Student: The target is an OAA-family lectin sugar binding domain-containing protein from Cytophagales, and the sequence may be only one domain of it. The binder is an 89-residue minibinder. Here are the two starting chains.
Target: MRKVTRYTSSQSAQQVFLNQVQGKIYQIEKQLSDGQWVSYGQLIFQANEVTFNSEELSHISYNAQTQMLHMDFGWVSYEGSCCLHFFNQQQVFSGNYKKTGEGITQIRGKVC
Starting binder: MVKEIERLLKKMEATAAAGAREKERRQVLKLGKQIYSVLEANGNKYKDDVAKVVIGANRGFDRLEPSRKVLERAAKDMKKVVKKAKANN

Modelled complex:
Amino acid sequence: MRKVTRYTSSQSAQQVFLNQVQGKIYQIEKQLSDGQWVSYGQLIFQANEVTFNSEELSHISYNAQTQMLHMDFGWVSYEGSCCLHFFNQQQVFSGNYKKTGEGITQIRGKVC
Amino acid sequence: MVKEIERLLKKMEATAAAGAREKERRQVLKLGKQIYSVLEANGNKYKDDVAKVVIGANRGFDRLEPSRKVLERAAKDMKKVVKKAKANN
């Protein structure tokens, strides 16, 4: 039996990821300096927008090999970035963010 | 320019007064960005001060400041900047 395998995908790994998270809302927790996890806000994927604790993010980049989502804070100028590892069928993430002039903050999230 | 930024500011003040939920927070930030866009399109130098108000609000939310206080401050600061932008028409 002969198999002819020809792959003609036009959909990027980033678009596949975005389709998987489209319409989802995640509750975010951030870790304080004493190690406590506190409620921080929501990560919202809607249409072509991503909102992180009410702030719209930009420069969305997804690396399928590492399963890491990278996004920037700021819209006029760069104000920082975040790096999120999504797992468990995109139901959960862990990661960090850093805003310019401040330290790195650990975050985690779970789909609502 | 003047009419549009006054309209946007009034909406921003009303939104900030209506509540401090996620939807009011997003709408206030969106309106601030719209004021920036109007000033940018008209070459008004106070666009950068508008951007600072929006960035400052984001930092207040990030630092877990009470949302009502962040929104009230943003609206107050934006009113001051819009007054200057109008005078520098």
What does the site look like?

Tutor: It is a patch of strands and loops. The target's W75, Y40 and Y97 give it aromatic surface, K30 and K99 positive charge, and E49, E55, E79 and E102 negative charge, with N53 and S54 on a polar loop. The binder meets it mostly through helices 2 and 3. Structures and outcomes alike are computed: the verdicts express predicted interface quality, and no experiment stands behind them.

Student: Does L29F/A51S weaken or strengthen predicted binding to the target?

Tutor: It weakens it, by a wide margin, so the starting design remains the incumbent. On helix 2, F29 still rests on the target's S54, as L29 did. On helix 3, S51 keeps A51's contact with the target's W75 and adds a hydrogen bond to it. Elsewhere, though, the binder's R25 loses its hydrogen bond to the backbone of N53, and D62 loses Y97. The local contacts look sound, so they don't explain the fall.

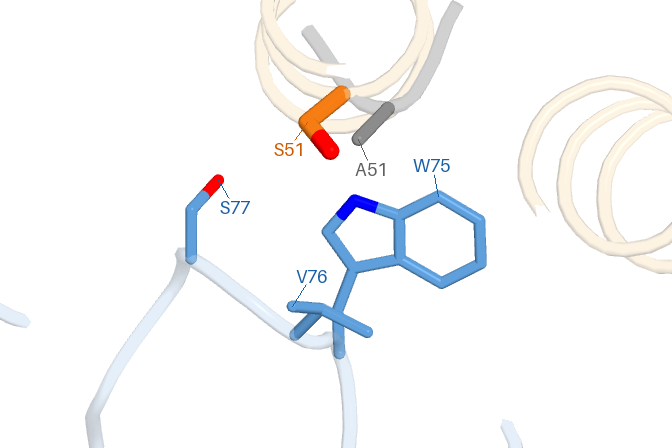
Close-up of A51S, with the old side chain in gray, the new one in orange and the target's W75, V76 and S77 in blue. Only one of the repeated predictions is pictured each time, with dashes for its possible hydrogen bonds; a bond that most other predictions lack is treated as absent in the text.

Student: Could you describe how the R26I/N58I candidate is predicted to fare against the incumbent?

Tutor: Far better, and it becomes the incumbent. R26, on helix 2, lies against the target's T51 and S54 without any salt bridge or hydrogen bond; I26 covers the same two residues. On helix 3, I58 gives up N58's hydrogen bond to the target's E55 but still touches it. Perhaps greasy side chains suit these spots because little polar bonding is lost, but the two changes came together, so neither earns the credit alone.

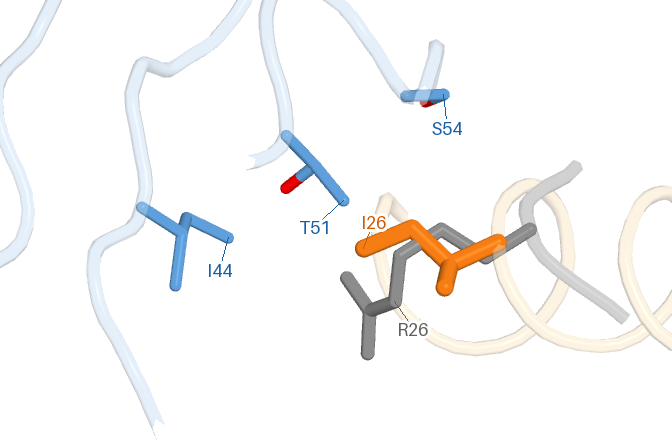
Close-up of R26I beside the target's I44, T51 and S54.

Student: Tell me plainly whether K33M/I58R helps or harms the binder's predicted binding.

Tutor: It harms it, and badly; the incumbent stays. K33, on helix 2, lies along the target's W75, and I58 sits against E55. With both replaced, the model finds no reliable placement for the binder, so there are no new contacts to read. An arginine near E55 sounds attractive on charge alone, but that isn't enough to rescue this pair.

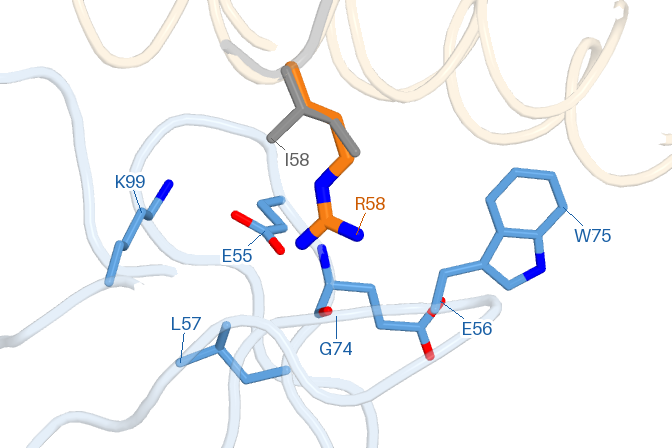
Close-up of I58R, laid onto the earlier design's pose, with the target's E55, E56, L57, G74, W75 and K99.

Student: Should I26A/D62E be avoided?

Tutor: Yes, predicted binding drops steeply, and the incumbent is unchanged. I26 touches the target's T51 and S54. D62, on helix 3, is busier: its backbone hydrogen-bonds to K30, while its side chain reaches Y40 and Y97 and forms a salt bridge with K99. The candidate has no trustworthy pose. Glutamate keeps the negative charge but is longer, so it may not fit the same crowded spot; the smaller A26 could share the blame.

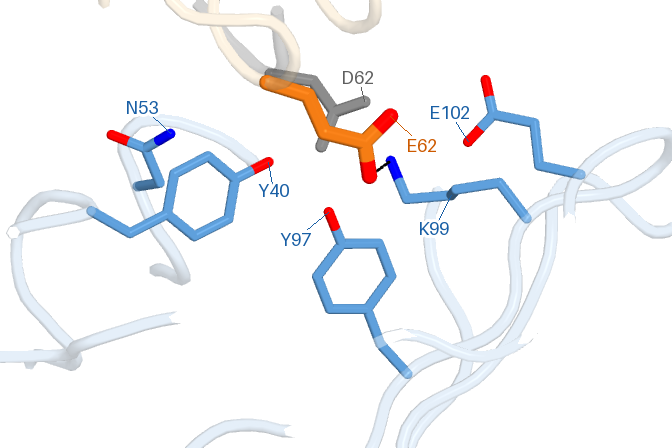
Close-up of D62E, laid onto the earlier design's pose, with the target's Y40, N53, Y97, K99 and E102.

Student: Does A51S/I55M weaken or strengthen predicted binding?

Tutor: It strengthens it, plainly though less dramatically than the earlier gain, and this is the new incumbent. Both residues are on helix 3. S51 rests on the target's W75, as A51 did. I55 only grazes W75, whereas M55 settles against E79, perhaps because its side chain is longer. The binder's E22 also gains a hydrogen bond to the backbone of Q42. A51S appeared earlier in a losing pair, so its effect seems to depend on its company.

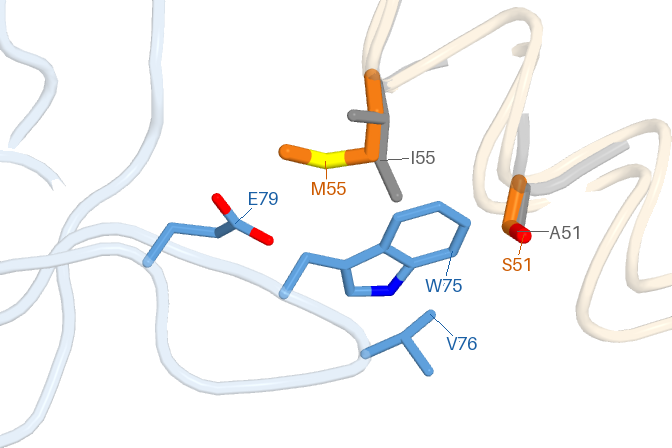
Close-up of A51S and I55M with the target's W75, V76 and E79.

Student: How is I58L/F61L predicted to compare with the incumbent?

Tutor: Much worse, so it isn't carried forward. L58 still touches the target's E55. On the same helix, L61 keeps the backbone hydrogen bond to N53 but loses F61's contact with S54, plausibly because leucine is smaller than phenylalanine. The binder's E22 also loses the backbone of Q42, and R25 loses its hydrogen bonds to N53. Which change matters more is unresolved.

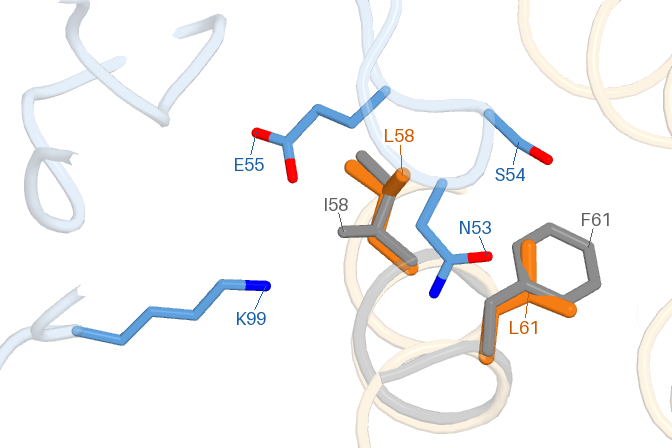
Close-up of F61L and I58L with the target's N53, S54, E55 and K99.

Student: Plainly, does I58R/L64N help or harm predicted binding?

Tutor: It harms it, heavily, and the incumbent holds. This time R58 has a modelled position, with salt bridges to the target's E55 and E79. N64, in the loop after helix 3, swaps L64's contact with K30 and Y40 for a hydrogen bond to the backbone of S39. Meanwhile the binder's E22 lets go of Q42, and R25 loses the backbone of N53. The new polar contacts may simply not repay those losses.

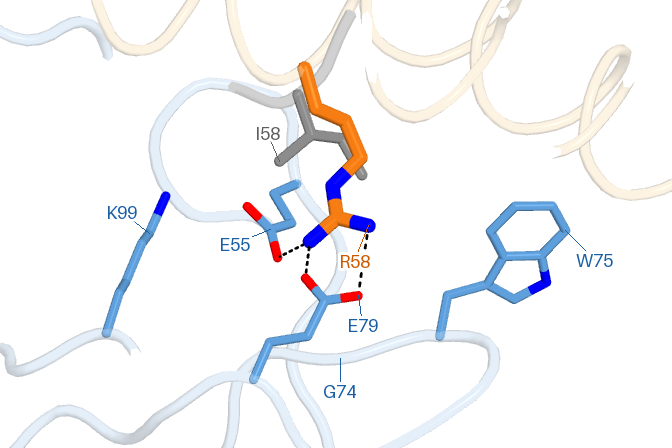
Close-up of I58R with the target's E55, G74, W75, E79 and K99.

Student: Should S51R/I58R be avoided?

Tutor: Yes, predicted binding falls a long way, and the incumbent stays put. S51 is a small residue against the target's W75, and I58 touches E55. Two arginines go in, and the model can't place the binder dependably. Bulk and charge at 51 may be hard to fit where alanine and serine both sit against W75, but R58 came along too.

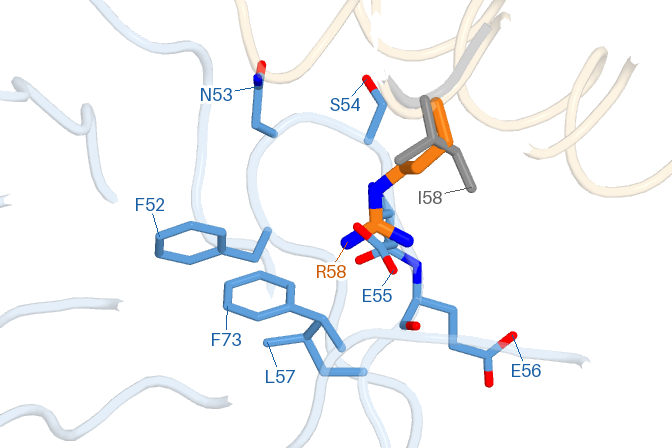
Close-up of I58R, laid onto the earlier design's pose, with the target's F52, N53, S54, E55, E56, L57 and F73.

Student: Does I58V/L64Y weaken or strengthen predicted binding?

Tutor: It weakens it greatly; nothing is carried forward. Locally it looks respectable: V58 still meets the target's E55, and Y64 keeps K30 and Y40 while adding a hydrogen bond to the backbone of S39. The losses lie elsewhere on the binder, where E22 lets go of Q42's backbone, R25 of N53's backbone, and M55 of E79. Why these changes would disturb those residues, the contacts don't say.

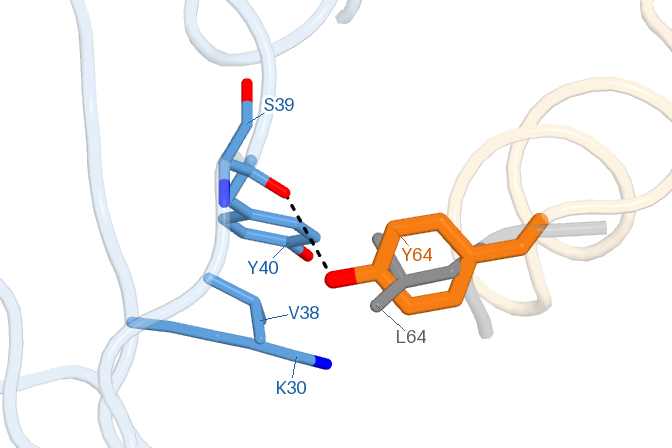
Close-up of L64Y with the target's K30, V38, S39 and Y40.

Student: How, briefly, is the D62E/L64F candidate expected to fare against the incumbent?

Tutor: Far worse, and the incumbent remains. D62 now bridges both of the target's lysines, K30 and K99, and hydrogen-bonds to Y40 and Y97, while L64 lies on K30 and Y40. No dependable pose emerges with the pair changed. Glutamate's extra length is again a possible reason, though F64 arrives with it.

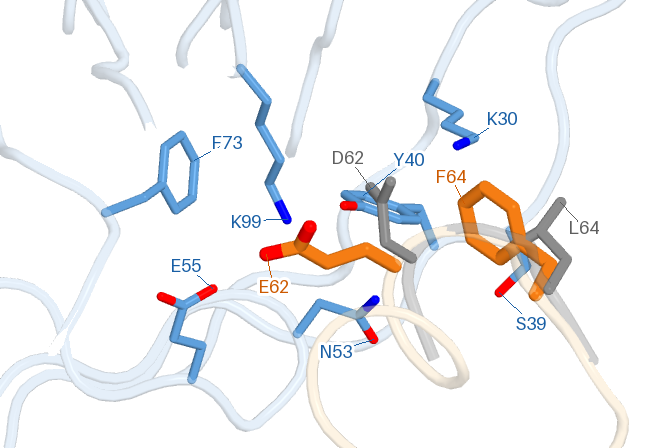
Close-up of D62E and L64F, laid onto the earlier design's pose, with the target's K30, S39, Y40, N53, E55, F73 and K99.

Student: Tell me plainly: does I58G/F61Y help or harm?

Tutor: It harms predicted binding severely, and the incumbent is kept. The whole binder sits differently on the target. G58 has no side chain to cover E55 and merely comes near Y78. Y61 has no lasting contact, so F61's backbone hydrogen bond to N53 and its contact with S54 both vanish. Losing side-chain surface at 58 may contribute, but the pair can't be separated.

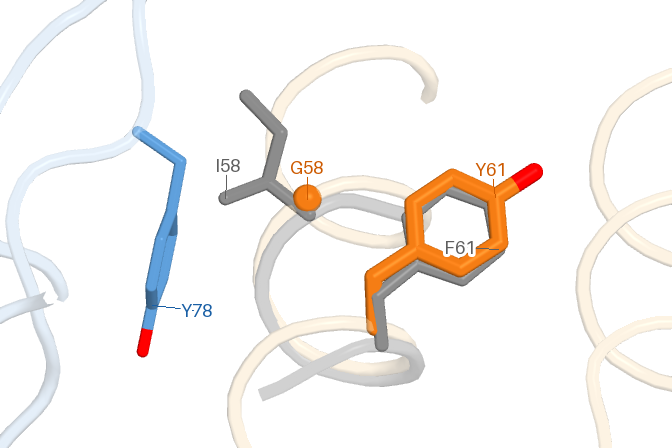
Close-up of F61Y and I58G, with the old binder laid onto the new pose, and the target's Y78.

Student: Should I5L/R25K be avoided?

Tutor: Yes, predicted binding drops sharply, and the incumbent stands. Residue 5, on helix 1, has no steady contact with the target before or after, so suspicion falls on R25 in helix 2. R25 hydrogen-bonds to N53, including its backbone, and to S54. K25 keeps the positive charge but only rests on S54, perhaps because lysine has fewer hydrogen-bonding groups than arginine.

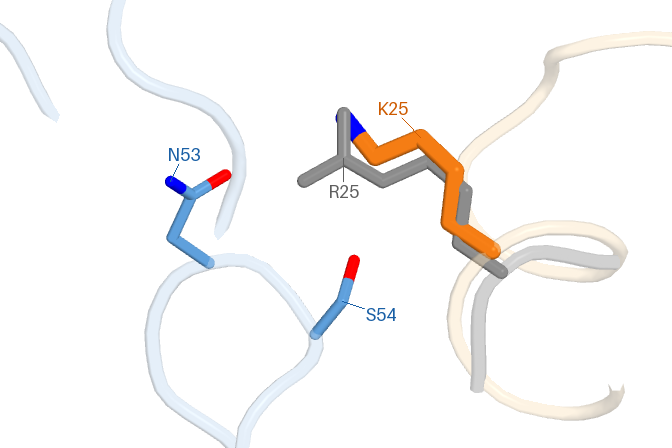
Close-up of R25K with the target's N53 and S54.

Student: Does K33R/R59L weaken or strengthen predicted binding?

Tutor: It weakens it by a large margin, so the incumbent is retained. K33 lies on the target's W75, while R59, on helix 3, hardly meets E79. The candidate gets no reliable pose. R33 keeps the positive charge, so charge alone evidently doesn't secure this pair; the contacts take us no further.

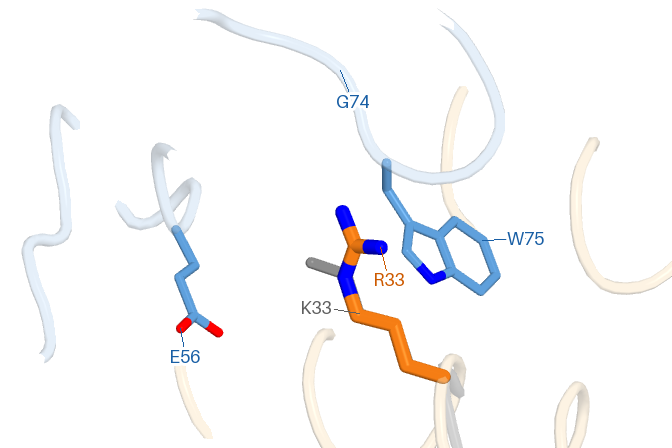
Close-up of K33R, laid onto the earlier design's pose, with the target's E56, G74 and W75.

Student: In brief, how is L29I/D62K predicted to do against the incumbent?

Tutor: Much worse, and it is dropped. L29 rests on the target's S54; D62 forms salt bridges with K30 and K99. K62 puts a positive charge where those two lysines already are, so repulsion is a likely contributor. No credible pose results, and I29's share is unknown.

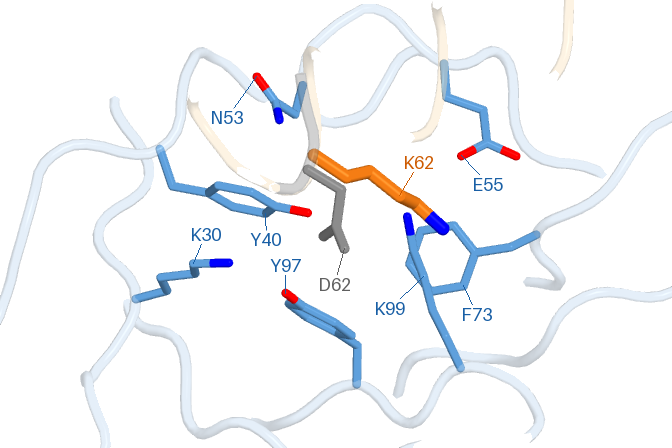
Close-up of D62K, laid onto the earlier design's pose, with the target's K30, Y40, N53, E55, F73, Y97 and K99.

Student: Plainly, is E22R/K33H a help or a harm?

Tutor: A harm, and a large one in the predictions; the incumbent stays. E22, on helix 2, sits against the target's G41 and Q42 and hydrogen-bonds to S54 and to the backbones of Q42 and S54. K33 covers W75. R22 reverses the charge and is bulkier, which may not suit that bonding. The model can't settle the binder, and H33 may matter too.

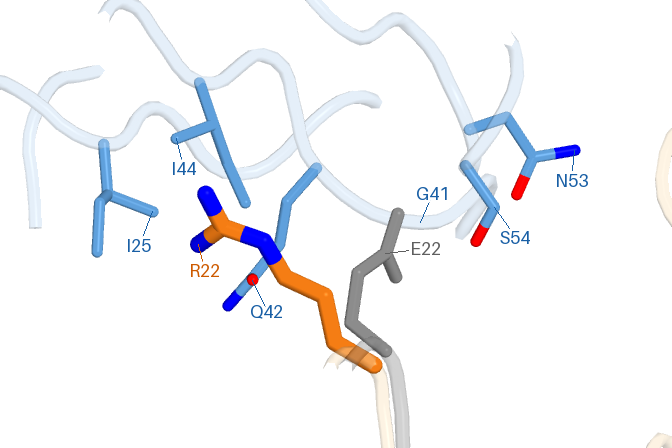
Close-up of E22R, laid onto the earlier design's pose, with the target's I25, G41, Q42, I44, N53 and S54.

Student: Should R25M/Y36W be avoided?

Tutor: Yes, predicted binding drops severely, leaving the incumbent in place. M25 cannot replace R25's side-chain hydrogen bonds to the target's N53 and S54. Y36, also on helix 2, lies against W75 and V76; W36 is aromatic too, but larger. With no dependable pose, the two effects can't be told apart.

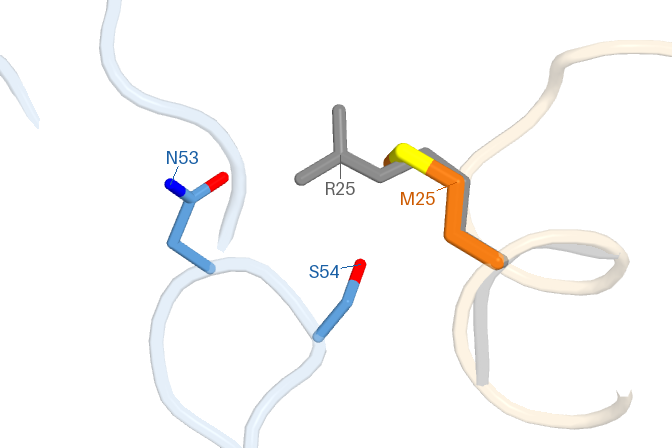
Close-up of R25M, laid onto the earlier design's pose, with the target's N53 and S54.

Student: Does K30L/Y36W, both on the binder, weaken or strengthen predicted binding?

Tutor: It weakens it, again by a lot, and the incumbent is unchanged. The binder's K30, on helix 2, forms a salt bridge with the target's E49, which an uncharged leucine cannot do. Y36 gives up its place on W75 and V76 to a bulkier ring. The model offers no firm pose, so blame stays shared.

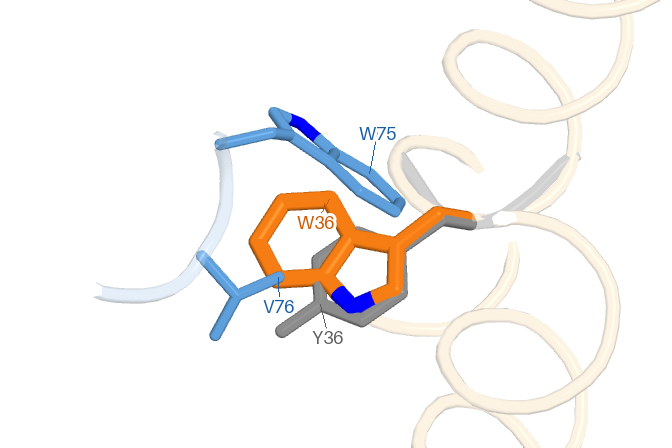
Close-up of Y36W, laid onto the earlier design's pose, with the target's W75 and V76.

Student: How, should the R25A/D62P candidate compare with the incumbent?

Tutor: Far worse, by prediction, so it goes no further. A25 lacks the groups that bond to the target's N53 and S54. P62 lacks the negative charge that pairs with K30 and K99, and proline tends to disrupt helices. Either could hurt; no reliable pose is left to show which does.

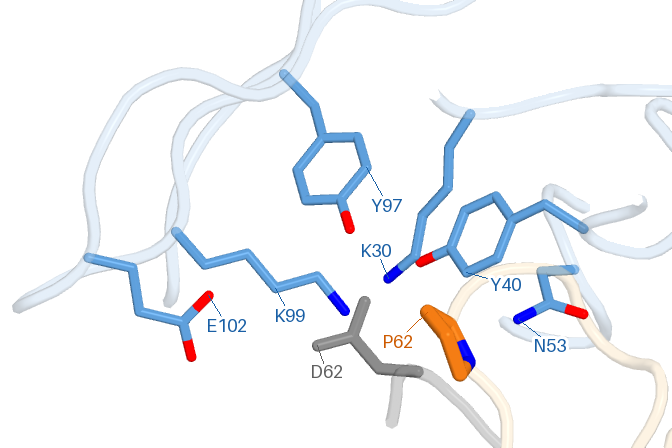
Close-up of D62P, laid onto the earlier design's pose, with the target's K30, Y40, N53, Y97, K99 and E102.

Student: Tell me plainly whether R25L/D62G helps or harms.

Tutor: It harms predicted binding, greatly, and the incumbent survives. L25 is greasy where R25 hydrogen-bonds to the target's polar loop, and G62 has no side chain to reach K30, K99, Y40 or Y97. The binder again lacks a believable placement, consistent with losing polar anchors, though the changes aren't isolated.

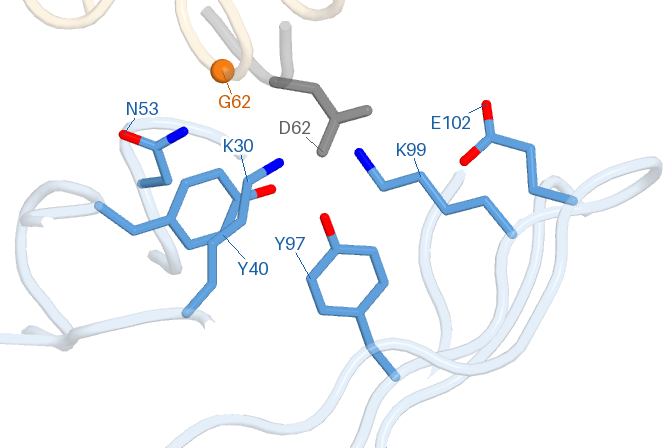
Close-up of D62G, laid onto the earlier design's pose, with the target's K30, Y40, N53, Y97, K99 and E102.

Student: Which design is best overall, then?

Tutor: The incumbent carrying R26I/N58I and A51S/I55M, predicted to be far better than the start.
Best design: MVKEIERLLKKMEATAAAGAREKERIQVLKLGKQIYSVLEANGNKYKDDVSKVVMGAIRGFDRLEPSRKVLERAAKDMKKVVKKAKANN

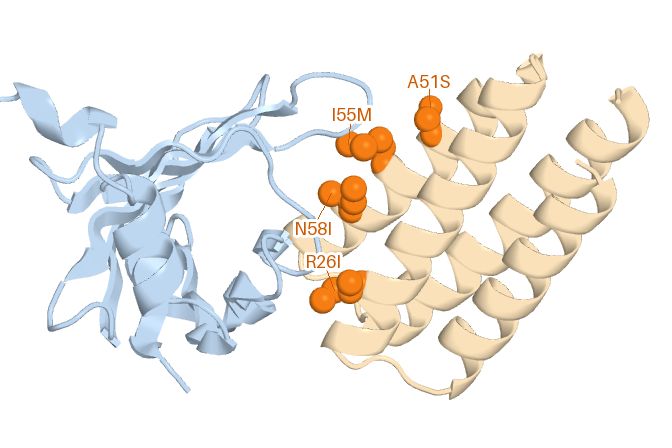
The whole final complex, with the target pale blue, the binder pale orange, and the side chains that differ from the start shown as orange spheres.

Student: What does this target want from a binder?

Tutor: The predictions favor polar anchors at both ends of the contact. At 62, keep aspartate for the target's K30, K99, Y40 and Y97: glutamate, lysine, proline and glycine all fall far behind, though always beside another change. At 25, keep arginine for N53 and S54; the lysine swap is the clearest case, since its partner change touches nothing. E22, near Q42 and S54, and the binder's K30, facing E49, look worth keeping, on one paired test each.

Between them, the favored surface is fitted rather than merely greasy. K33 and Y36 cover W75, and none of their replacements does well. Position 51 wants something small, and M55 reaches E79. Isoleucine is favored at 26 and 58, yet leucine and valine at 58 sit in losing pairs, so greasiness alone isn't the rule. Leucine at 29 and 64 and phenylalanine at 61 also remain the safer choices, with the same doubt about paired changes.

Avoid placing positive charge beside the target's K30 and K99, and don't trust one new bond by itself: several candidates gain a contact locally and still lose E22's or R25's hold elsewhere.